# Designing a nanobody against a RelE/ParE-family toxin

The target is a toxin of the RelE/ParE family, from a type II toxin-antitoxin system.

Target sequence: MVWKSKNVRIIFKDDAKISYKRLNAIVKDQKSKNTNKSFEISLLNSIEQKISILKTNPFYGDNISKKIIPEKYDVSNLWRMEITGYWRMLYAIEGTDIEIICFILDILDHDSYNKIFRYRKR
Starting nanobody: QVQLQESGGGLVQAGGSLRLSCAASGTTSRITETGWYRQAPGKERELVAGITILGITWYADSVKSRFTISRDNAKNTVYLQMNSLKPEDTAVYYCAAETGGPDPEEYWGQGTQVTVSS

In silico complex, binder last:
């Protein structure tokens, strides 16, 4: 996928990688038992849709002010996309002359998101 | 509400240089990218260069190595340094800014004329 003549790569890091793998496993198990409708299936589908969007526009998400970026992420920029069920996907962008990398840092439910952002930089 | 004001256009001899400025005012915090576009008489408007709030840039092939886009975050201003100008660079140059998010907003300046004489 290309944005402004630059290849776009998506990389799941740390917590997001674990969450994504776990969600995929749950959905795979549900489908193997003939469950074709569930919150987890809807959530995974929403994540995949947003990933497809990021591949065509890395700047699609809401920019989080640098002043309120939680220290746990250790990044200089942070972006947020809403996904189904009031979940949030957090990512950071790194760019070079030839490519953009979107690092998916966390995939959070509503309560976890609010807790993390209330804690930041008091 | 974002307002964009271009400046720096004018008449210049071929081989010369100009620097265009695009000053943004209003509610600029949601802007994620700013670009320069140009339109010559009888031609379609075309991208010249763009820059993100992270400093990531892109250029049309016709201007690579001659034009440089940059930003001054403190002044909310984006610049286009145009070197080695050619008569075919003659056009009205427009600044455009776009917000991020799922419902992006697009803002345009009024344009500034650049004329490059032989």
């Amino acid at each position: 996928m290309v944005w402004k003549s630059k290849n776009v790569r998506i990389i799941f890091k740390d917590d997001a990688k674990i969450s994504y793998k776990r969600l995929n496993a749950i959905v795979k198990d549900q489908k193997s038992k003939n469950t074709n409708k569930s919150f987890e299936i809807s959530l995974l589908n929403s994540i995949e849709q947003k990933i497809s969007i990021l591949k065509t526009n890395p700047f699609y998400g809401d920019n989080i002010s640098k002043k309120i970026i939680p220290e746990k992420y250790d990044v200089s920029n942070l972006w947020r996309m809403e996904i189904t069920g009031y979940w949030r996907m957090l990512y950071a962008i790194e760019g070079t002359d030839i490519e953009i990398i979107c690092f998916i840092l966390d995939i959070l439910d509503h309560d976890s998101y609010n807790k993390i952002f209330r804690y930041r930089k008091r | 509400q974002v307002q964009l004001q271009e400046s720096g256009g004018g008449l210049v001899q071929a081989g010369g240089s100009l620097r265009l400025s695009c000053a943004a005012s209003g509610t600029t915090s949601r802007i994620t990218e700013t670009g320069w576009y140009r339109q010559a008489p009888g031609k379609e408007r075309e991208l010249v260069a763009g820059i993100t709030i992270l400093g990531i840039t892109w250029y049309a092939d016709s201007v690579k190595s001659r034009f440089t886009i940059s930003r001054d975050n403190a002044k909310n201003t984006v610049y286009l340094q145009m070197n080695s100008l050619k008569p075919e660079d003659t056009a009205v140059y427009y600044c455009a800014a776009e917000t991020g998010g799922p419902d992006p907003e697009e803002y345009w300046g009024q344009g500034t004329q650049v004329t490059v004489s032989s």

A structural model supplies every pose, contact and outcome below; all are plausible predictions, and none has been measured. Residues are numbered sequentially along each chain.

## 1. Threonine 32 to asparagine, threonine 52 to tryptophan, glycine 101 to methionine

Problem: In the starting nanobody, Thr32 in the first binding loop (CDR1) lies against the target's Phe59. Thr52 in the second loop (CDR2) touches the target's Trp3 and Phe59, and Gly101 in the third (CDR3) only grazes Phe59 and Tyr60. Would these three replacements together help or hurt the interaction with the target?

Solution: Hurt, and by a large margin, according to the prediction. The starting design remains the best so far. The model finds no reliable placement for this mutant, so there are no new contacts to read. One possible reason is that the bulkier tryptophan and methionine crowd a surface that fitted small residues, but the three changes cannot be separated.

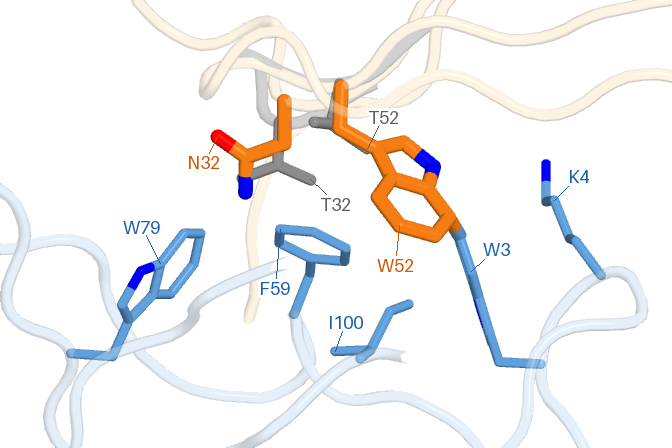
Old side chains (gray) and the new asparagine 32 and tryptophan 52 (orange), with the target's Trp3, Lys4, Phe59, Trp79 and Ile100 (blue). In every panel, a dashed line is a polar contact in that particular model; some don't hold up in repeat predictions, and the text doesn't count them.

## 2. Glycine 101 to phenylalanine

Problem: Gly101 of the nanobody has no side chain and just brushes the target's Phe59 and Tyr60. How should the phenylalanine 101 variant be ranked against the best design so far in binding the target?

Solution: Far below the reference, by the model's estimate, so the starting design is kept. Again the nanobody has no trustworthy position on the target. With a single replacement, the predicted loss belongs to phenylalanine 101 in this sequence. Its size may be the problem, though no contacts are available to confirm it.

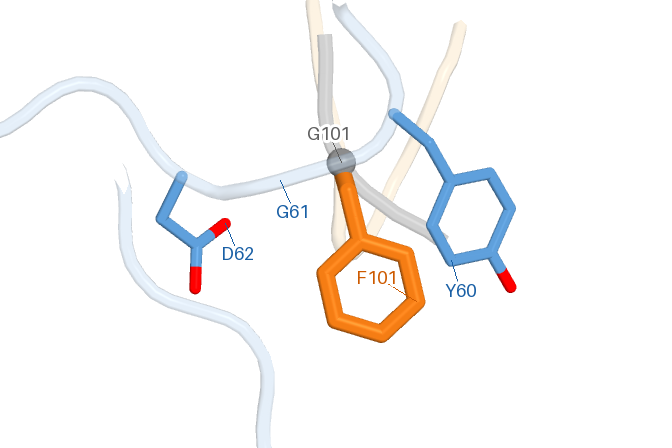
Phenylalanine 101 in place of glycine, laid onto the earlier design's pose, near the target's Tyr60, Gly61 and Asp62.

## 3. Glycine 100 to arginine

Problem: Gly100, also in CDR3, makes only slight contact with the target's Phe59. Assess whether replacing it with arginine damages binding to the target.

Solution: It doesn't; predicted binding is about level, and the starting design stays in place. Arg100 rests on the target's Phe59 and forms a salt bridge with its Asp62, a natural match of opposite charges. But the whole nanobody shifts. Its Glu33 gives up a salt bridge with the target's Lys4, while its Thr52 and Trp58 both leave the target's Trp3. Smaller contacts appear elsewhere, and gains and losses probably offset each other.

## 4. Threonine 32 to lysine, glutamate 33 to isoleucine, leucine 54 to aspartate

Problem: In the nanobody, Thr32 lies against the target's Phe59, and Glu33 pairs with the target's Lys4 in a salt bridge. Leu54 in CDR2 sits against the target's Phe59, Asn77 and Ile93. Would changing all three help or hurt the interaction with the target?

Solution: Hurt, with a large predicted loss; the starting design is still the one to beat. The model gives no dependable pose. Aspartate 54 would put a negative charge where leucine met Phe59 and Ile93, both hydrophobic, which may contribute. The other two replacements could matter as much.

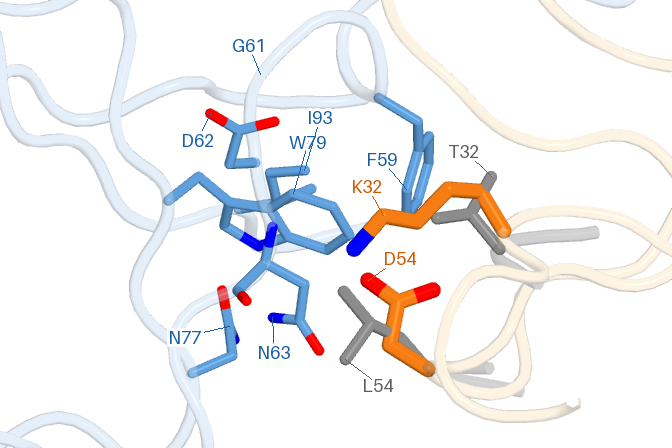
Lysine 32 and aspartate 54, laid onto the earlier design's pose, with the target's Phe59, Gly61, Asp62, Asn63, Asn77, Trp79 and Ile93.

## 5. Leucine 54 to phenylalanine, glycine 101 to threonine, proline 102 to aspartate

Problem: Leu54 of the nanobody covers the target's Phe59, Asn77 and Ile93. In CDR3, Gly101 skims the target's Phe59 and Tyr60, and Pro102 rests on Tyr60. How should this triple mutant be ranked against the best design so far in binding the target?

Solution: Far below the reference, the model predicts, and the starting design carries on. No believable pose emerges. Phenylalanine 54 is still hydrophobic but larger and differently shaped, so poor fit is one possibility; the contacts cannot say which replacement is to blame.

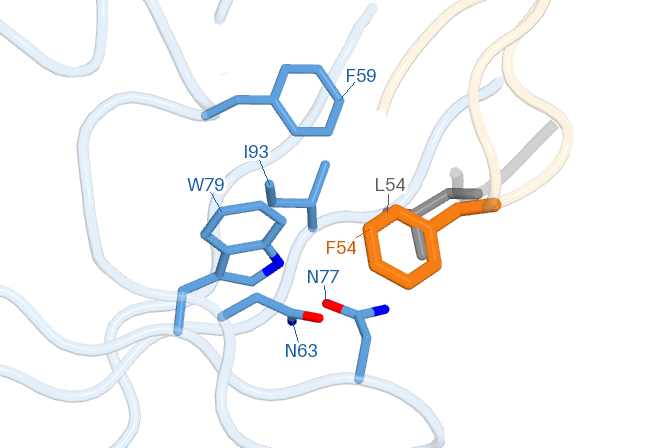
Phenylalanine 54 in place of leucine, with the target's Phe59, Asn63, Asn77, Trp79 and Ile93.

## 6. Glutamate 33 to phenylalanine

Problem: Glu33 in CDR1 of the nanobody holds the target's Lys4 by a salt bridge. Assess whether giving up that charge for phenylalanine damages binding to the target.

Solution: It doesn't; predicted binding improves greatly, and this mutant becomes the best design so far. Phe33 lies against the target's Trp3 and Lys4. The nanobody's Trp58 now touches Lys6 and hydrogen-bonds to the backbone of Lys4, while its Glu98 takes up a salt bridge with Lys4. The likely reason is that an aromatic ring suits Trp3, while Lys4 still has an acidic partner.

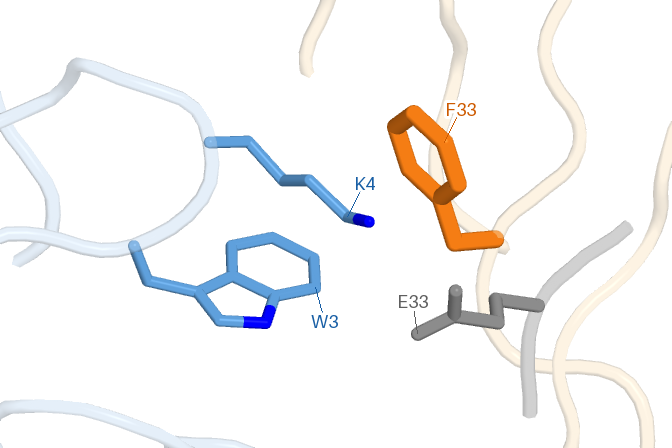
Phenylalanine 33 in place of glutamate, beside the target's Trp3 and Lys4.

## 7. Leucine 54 to tyrosine, isoleucine 56 to glutamine

Problem: In the Phe33 design, the nanobody's Leu54 covers the target's Phe59, Asn77 and Ile93, and its Ile56 sits on the target's Gly95. Would this pair of replacements help or hurt the interaction with the target?

Solution: Hurt, by a clear predicted margin, so the Phe33 design is retained. Tyr54 keeps all of leucine's contacts and adds a hydrogen bond to the target's Trp79. Gln56 leaves Gly95 for Ile100. A polar glutamine against a hydrophobic isoleucine is a weak match and may explain part of the loss, but the pair is not separated.

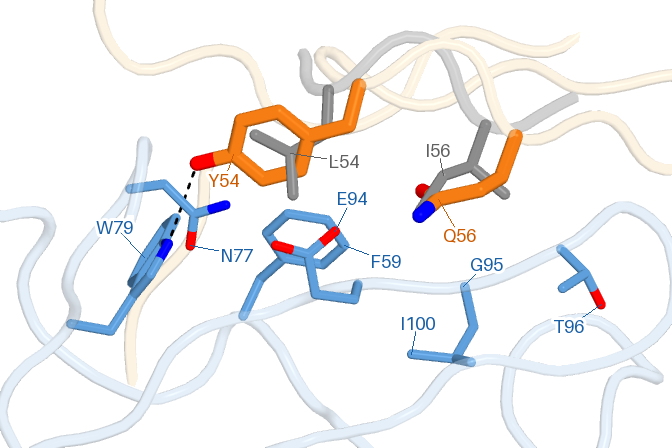
Tyrosine 54 and glutamine 56, with the target's Phe59, Asn77, Trp79, Glu94, Gly95, Thr96 and Ile100.

## 8. Glycine 50 to tyrosine, leucine 54 to isoleucine

Problem: Gly50, at the start of CDR2 in the nanobody, has no steady contact with the target. Leu54 has its familiar neighbors: the target's Phe59, Asn77 and Ile93. How should this double mutant be ranked against the best design so far in binding the target?

Solution: Far above the reference, the model predicts, and it becomes the new best. Tyr50 lies against the target's Trp3 and Lys4, and its side chain hydrogen-bonds to the backbone of Lys4. Ile54 keeps leucine's three contacts, and the nanobody's Ile53 now reaches Phe59. Trp58 loses its bond to the backbone of Lys4. Tyrosine probably helps by adding an aromatic surface where glycine offered none, though isoleucine may share the credit.

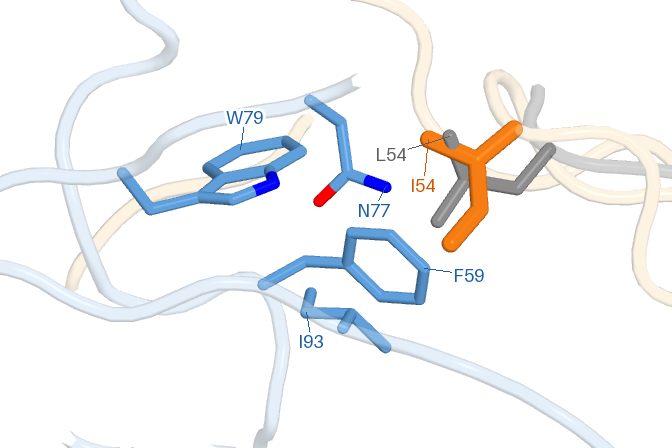
Isoleucine 54 in place of leucine, with the target's Phe59, Asn77, Trp79 and Ile93.

## 9. Phenylalanine 33 to glutamate, isoleucine 56 to phenylalanine, glycine 101 to lysine

Problem: The nanobody's Phe33 lies against the target's Trp3 and Lys4, and its Ile56 against Lys6 and Gly95. The backbone of Gly101 hydrogen-bonds to the target's Asn57 and to the backbone of Phe59. Assess whether this triple mutant damages binding to the target.

Solution: It does; predicted binding suffers badly, and the Tyr50 and Ile54 design holds its place. The model offers no pose to rely on. Restoring glutamate 33 removes the aromatic ring facing Trp3, a plausible part of the loss, but the other two changes may also contribute.

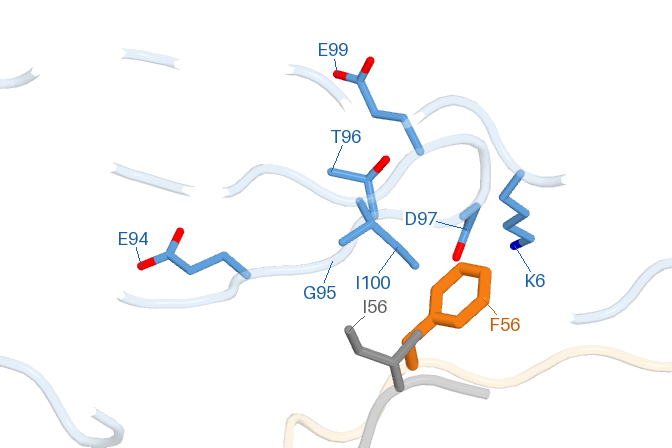
Phenylalanine 56 in place of isoleucine, with the target's Lys6, Glu94, Gly95, Thr96, Asp97, Glu99 and Ile100.

## 10. Threonine 52 to glutamine, isoleucine 54 to leucine, proline 104 to serine

Problem: Thr52 of the nanobody touches the target's Trp3 and Phe59, and Ile54 touches Phe59, Asn77 and Ile93. Pro104 in CDR3 comes only lightly near the target's Asn57. Would these changes help or hurt the interaction with the target?

Solution: Hurt, with a large predicted drop; the best design so far is unchanged. The pose is too uncertain to interpret. Glutamine is longer than threonine and may fit poorly between two aromatic residues, but nothing here isolates it.

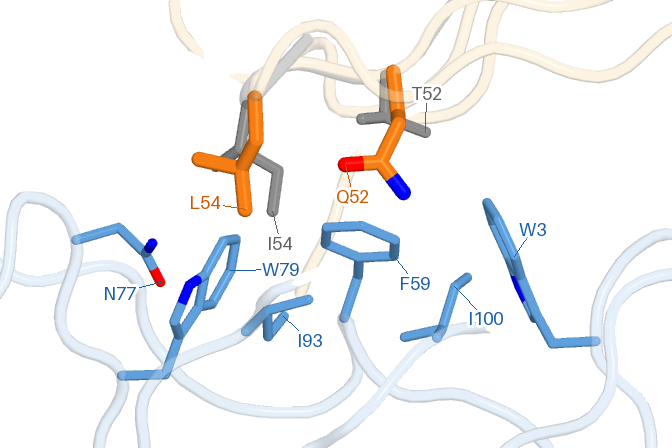
Glutamine 52 and leucine 54, with the target's Trp3, Phe59, Asn77, Trp79, Ile93 and Ile100.

## 11. Phenylalanine 33 to arginine, isoleucine 56 to glutamate

Problem: Phe33 of the nanobody sits on the target's Trp3 and Lys4; Ile56 sits on its Lys6 and Gly95. How should this double mutant be ranked against the best design so far in binding the target?

Solution: Far below the reference, by prediction, and the reference stands. Arg33 rests on the target's Trp3 and Phe59, while Glu56 gains a salt bridge with Lys6 and still touches Gly95. But the nanobody shifts: Thr52 loses Trp3, Ile54 loses Phe59, and the backbone of Thr57 loses its hydrogen bond to Lys6. Arginine and Lys4 are both positive, so repulsion may push the two apart.

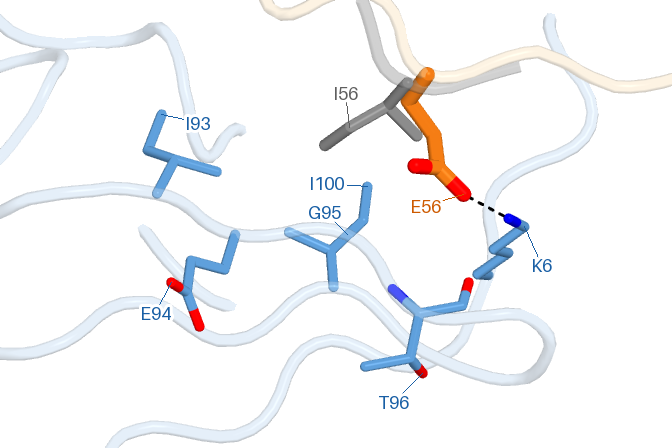
Glutamate 56 in place of isoleucine, with the target's Lys6, Ile93, Glu94, Gly95, Thr96 and Ile100.

## 12. Tyrosine 50 to glycine, tryptophan 58 to asparagine, glutamate 98 to glutamine

Problem: Tyr50 of the nanobody covers the target's Trp3 and Lys4 and hydrogen-bonds to the backbone of Lys4. Trp58 rests on Ser5 and Lys6, and Glu98 in CDR3 forms a salt bridge with Lys4. Assess whether the three replacements damage binding to the target.

Solution: They do; predicted binding falls steeply, and the earlier best is kept. Gly50 touches nothing steadily, Asn58 hydrogen-bonds to the target's Ser5, and Gln98 turns to Met1 and Val2. Phe33 also loses Lys4. The likely reason is that Lys4 loses its aromatic and acidic partners together, although the share of each change is unknown.

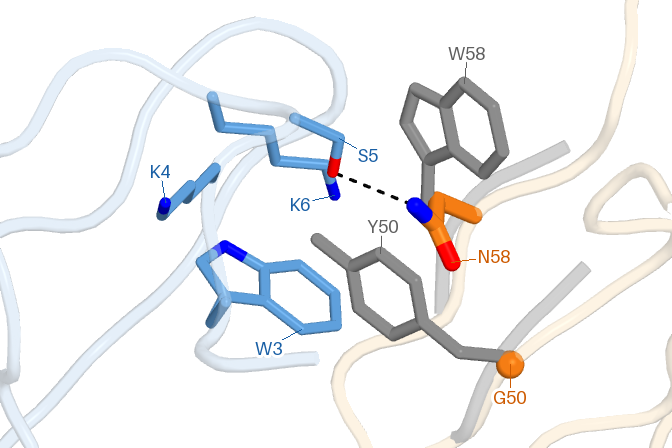
Glycine 50 and asparagine 58, with the target's Trp3, Lys4, Ser5 and Lys6.

## 13. Phenylalanine 33 to aspartate

Problem: Phe33 of the nanobody lies against the target's Trp3 and Lys4. Would aspartate, which could pair with the lysine, help or hurt the interaction with the target?

Solution: Hurt, and the predicted loss is large; Phe33 stays in the best design so far. Asp33 does form a salt bridge with Lys4 and still touches Trp3, while the nanobody's Ile53 loses Phe59. Apparently the added charge does not make up for the missing aromatic surface.

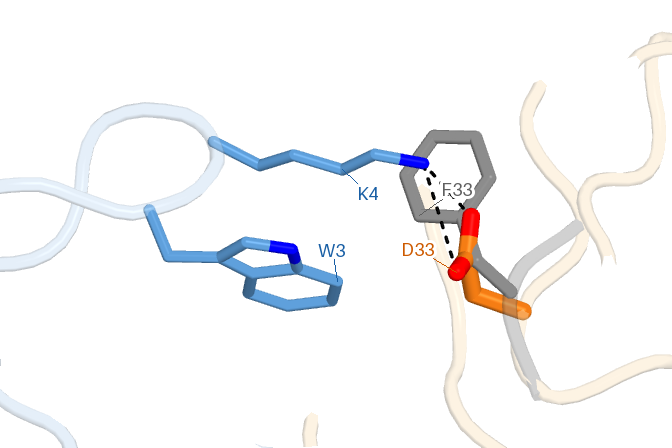
Aspartate 33 in place of phenylalanine, beside the target's Trp3 and Lys4.

## 14. Tyrosine 50 to glutamine, isoleucine 54 to leucine, glycine 100 to tyrosine

Problem: Tyr50 of the nanobody holds the target's Trp3 and Lys4, and Ile54 its Phe59, Asn77 and Ile93. Gly100 only skims Phe59. How should this triple mutant be ranked against the best design so far in binding the target?

Solution: Far below the reference, the model predicts, so nothing is carried forward. No reliable pose is found. Glutamine 50 lacks the aromatic ring that covered Trp3, which may matter, but the trio leaves the cause open.

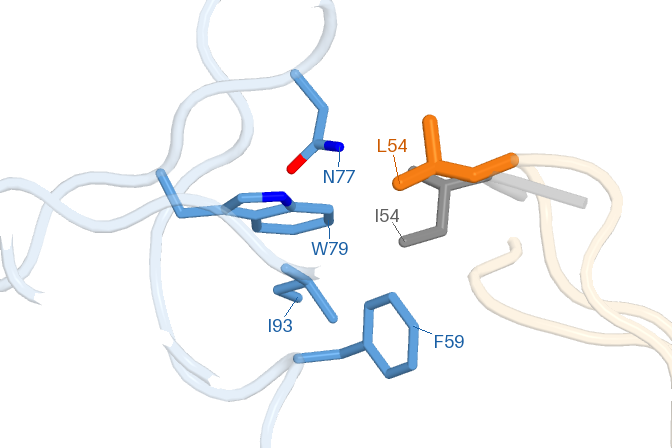
Leucine 54 in place of isoleucine, laid onto the earlier design's pose, with the target's Phe59, Asn77, Trp79 and Ile93.

## 15. Threonine 32 to leucine, phenylalanine 33 to tryptophan, isoleucine 53 to tryptophan

Problem: The nanobody's Thr32 and Ile53 both touch the target's Phe59 and Trp79, while its Phe33 touches Trp3 and Lys4. Assess whether three larger hydrophobic side chains damage binding to the target.

Solution: They do; predicted binding suffers heavily, and the best design so far is unchanged. Yet Leu32 and Trp33 keep the old contacts, and Trp53 adds Asn63 and Asn77. Ile56 gains Ile100, and only Ile54's contact with Phe59 is lost. The contacts do not explain so large a drop.

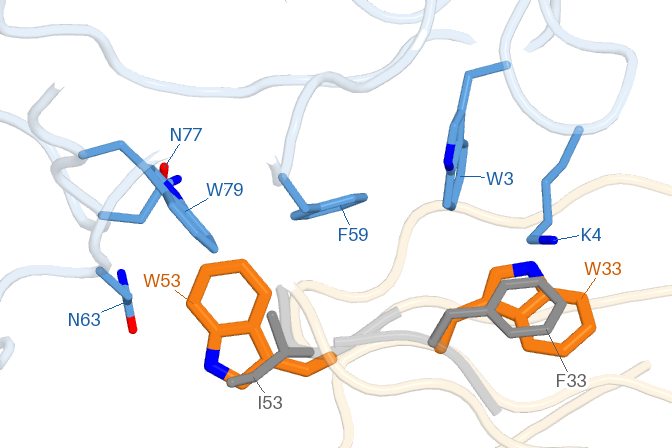
Tryptophans 33 and 53, with the target's Trp3, Lys4, Phe59, Asn63, Asn77 and Trp79.

## 16. Tyrosine 50 to aspartate, isoleucine 53 to leucine, proline 104 to histidine

Problem: Tyr50 of the nanobody meets the target's Trp3 and Lys4, Ile53 meets Phe59 and Trp79, and Pro104 lightly approaches Asn57. Would this trio help or hurt the interaction with the target?

Solution: Hurt, by a wide predicted margin, and the reference survives. The model cannot place the mutant with confidence. Aspartate 50 could attract Lys4 but has no ring to cover Trp3, a possible reason among three tangled changes.

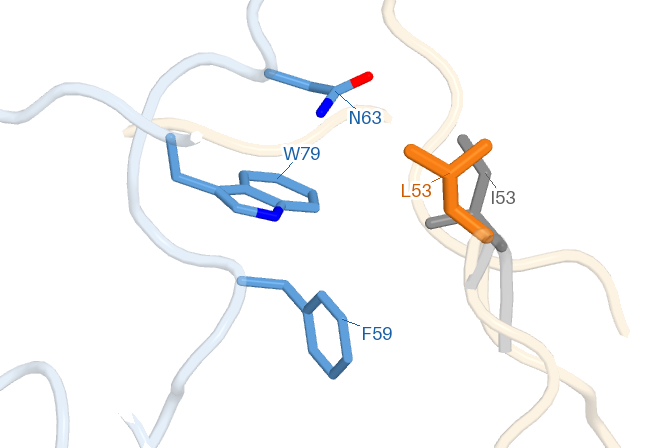
Leucine 53 in place of isoleucine, with the target's Phe59, Asn63 and Trp79.

## 17. Glycine 55 to aspartate, glycine 101 to phenylalanine, proline 104 to tyrosine

Problem: Gly55 in CDR2 of the nanobody has no steady contact with the target. The backbone of Gly101 hydrogen-bonds to the target's Asn57 and to the backbone of Phe59, and Pro104 only nears Asn57. How should this triple mutant be ranked against the best design so far in binding the target?

Solution: Above the reference, by a clear predicted margin, and it becomes the new best. Asp55 still touches nothing steadily. Phe101 lies against the target's Asp62, giving up the backbone bonds, and Pro102 loses Tyr60. Tyr104 rests on Tyr60 and its side chain hydrogen-bonds to that residue's backbone. This new aromatic and polar contact is a likely source of the gain, but the trio shares the credit.

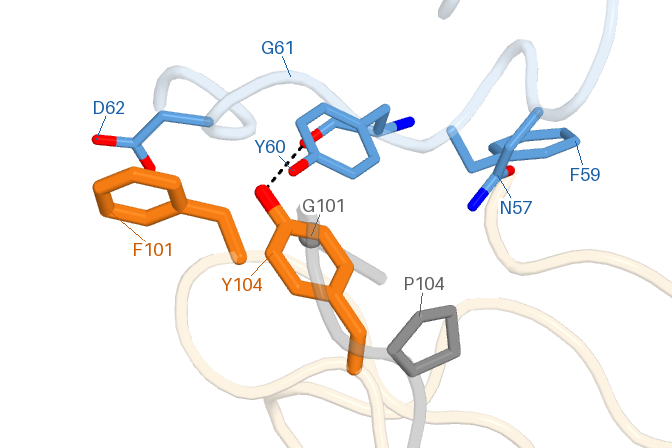
Phenylalanine 101 and tyrosine 104, with the target's Asn57, Phe59, Tyr60, Gly61 and Asp62.

## 18. Phenylalanine 33 to isoleucine, tyrosine 50 to asparagine

Problem: Phe33 and Tyr50 of the nanobody both lie against the target's Trp3 and Lys4, and Tyr50 also hydrogen-bonds to the backbone of Lys4. Assess whether replacing both aromatic residues damages binding to the target.

Solution: It does; predicted binding drops sharply, and the best design so far keeps both rings. The nanobody moves: its Ile33 now touches the target's Gln49 and Ser52, its Asn50 hydrogen-bonds to Gln49, and its Trp58 leaves Lys6. Without either ring, the hold on Trp3 is probably too weak to keep the original pose.

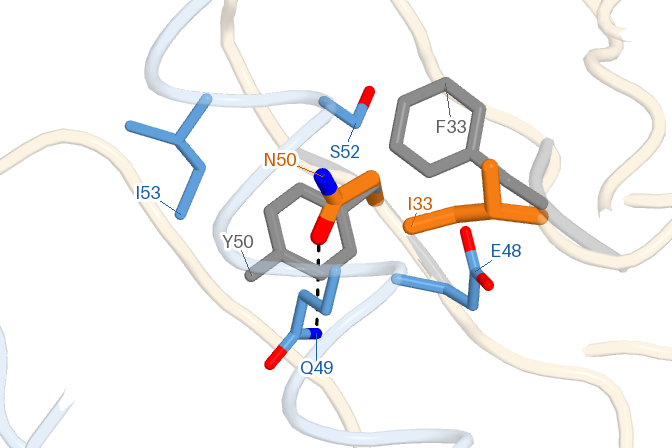
Isoleucine 33 and asparagine 50, with the old binder laid onto the new pose, near the target's Glu48, Gln49, Ser52 and Ile53.

## 19. Tyrosine 104 to glutamine

Problem: Tyr104 in CDR3 of the nanobody rests on the target's Tyr60 and hydrogen-bonds to its backbone. Would glutamine help or hurt the interaction with the target?

Solution: Hurt, by a clear though not extreme predicted margin, so Tyr104 remains. Gln104 hydrogen-bonds to the target's Asn57 instead and loses Tyr60. Glutamine can form polar contacts but has no aromatic ring, which probably accounts for the loss.

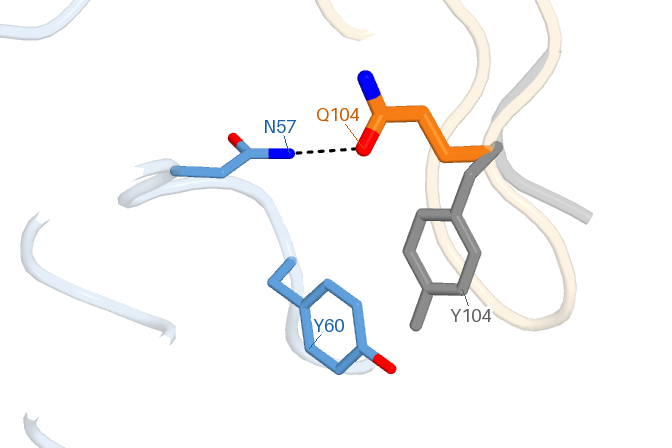
Glutamine 104 in place of tyrosine, with the target's Asn57 and Tyr60.

## The best design overall

The mutant from problem 17 finishes as the best, with predicted binding far stronger than that of the starting nanobody. It carries Phe33, Tyr50, Ile54, Asp55, Phe101 and Tyr104.

Final sequence: QVQLQESGGGLVQAGGSLRLSCAASGTTSRITFTGWYRQAPGKERELVAYITIIDITWYADSVKSRFTISRDNAKNTVYLQMNSLKPEDTAVYYCAAETGFPDYEEYWGQGTQVTVSS

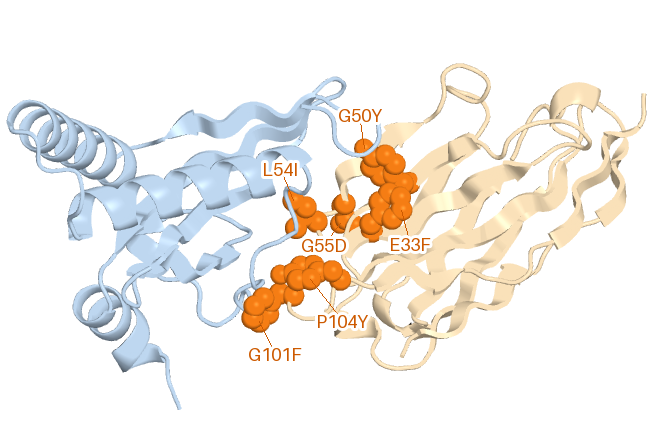
The whole final complex, with the target in pale blue, the nanobody in pale orange, and the side chains that differ from the start as orange spheres.

## What this target wants from a binder

The predictions favor aromatic side chains against the target's Trp3 and Lys4. Phenylalanine at position 33 has the firmest support: it beats glutamate and aspartate in single replacements, even though both can pair with Lys4. Tyrosine at 50 looks valuable too, but every test there comes with other changes. Glu98 supplies the acidic partner for Lys4.

Around the target's Phe59, Trp79 and Ile93, the predictions favor compact hydrophobic residues at 53 and 54, with Thr32 and Thr52 alongside. Isoleucine at 56 suits Lys6 and Gly95; glutamine, phenylalanine and glutamate there all appear in losing mutants, never alone. Near Tyr60, tyrosine at 104 is favored over glutamine by a direct test.

Position 101 depends on its surroundings: phenylalanine fails alone in the starting design, yet belongs to the final one. The predictions advise against trading Phe33 for a charge, and against assuming that bigger side chains or an extra salt bridge must help. Several mutants gain such contacts and still rank lower.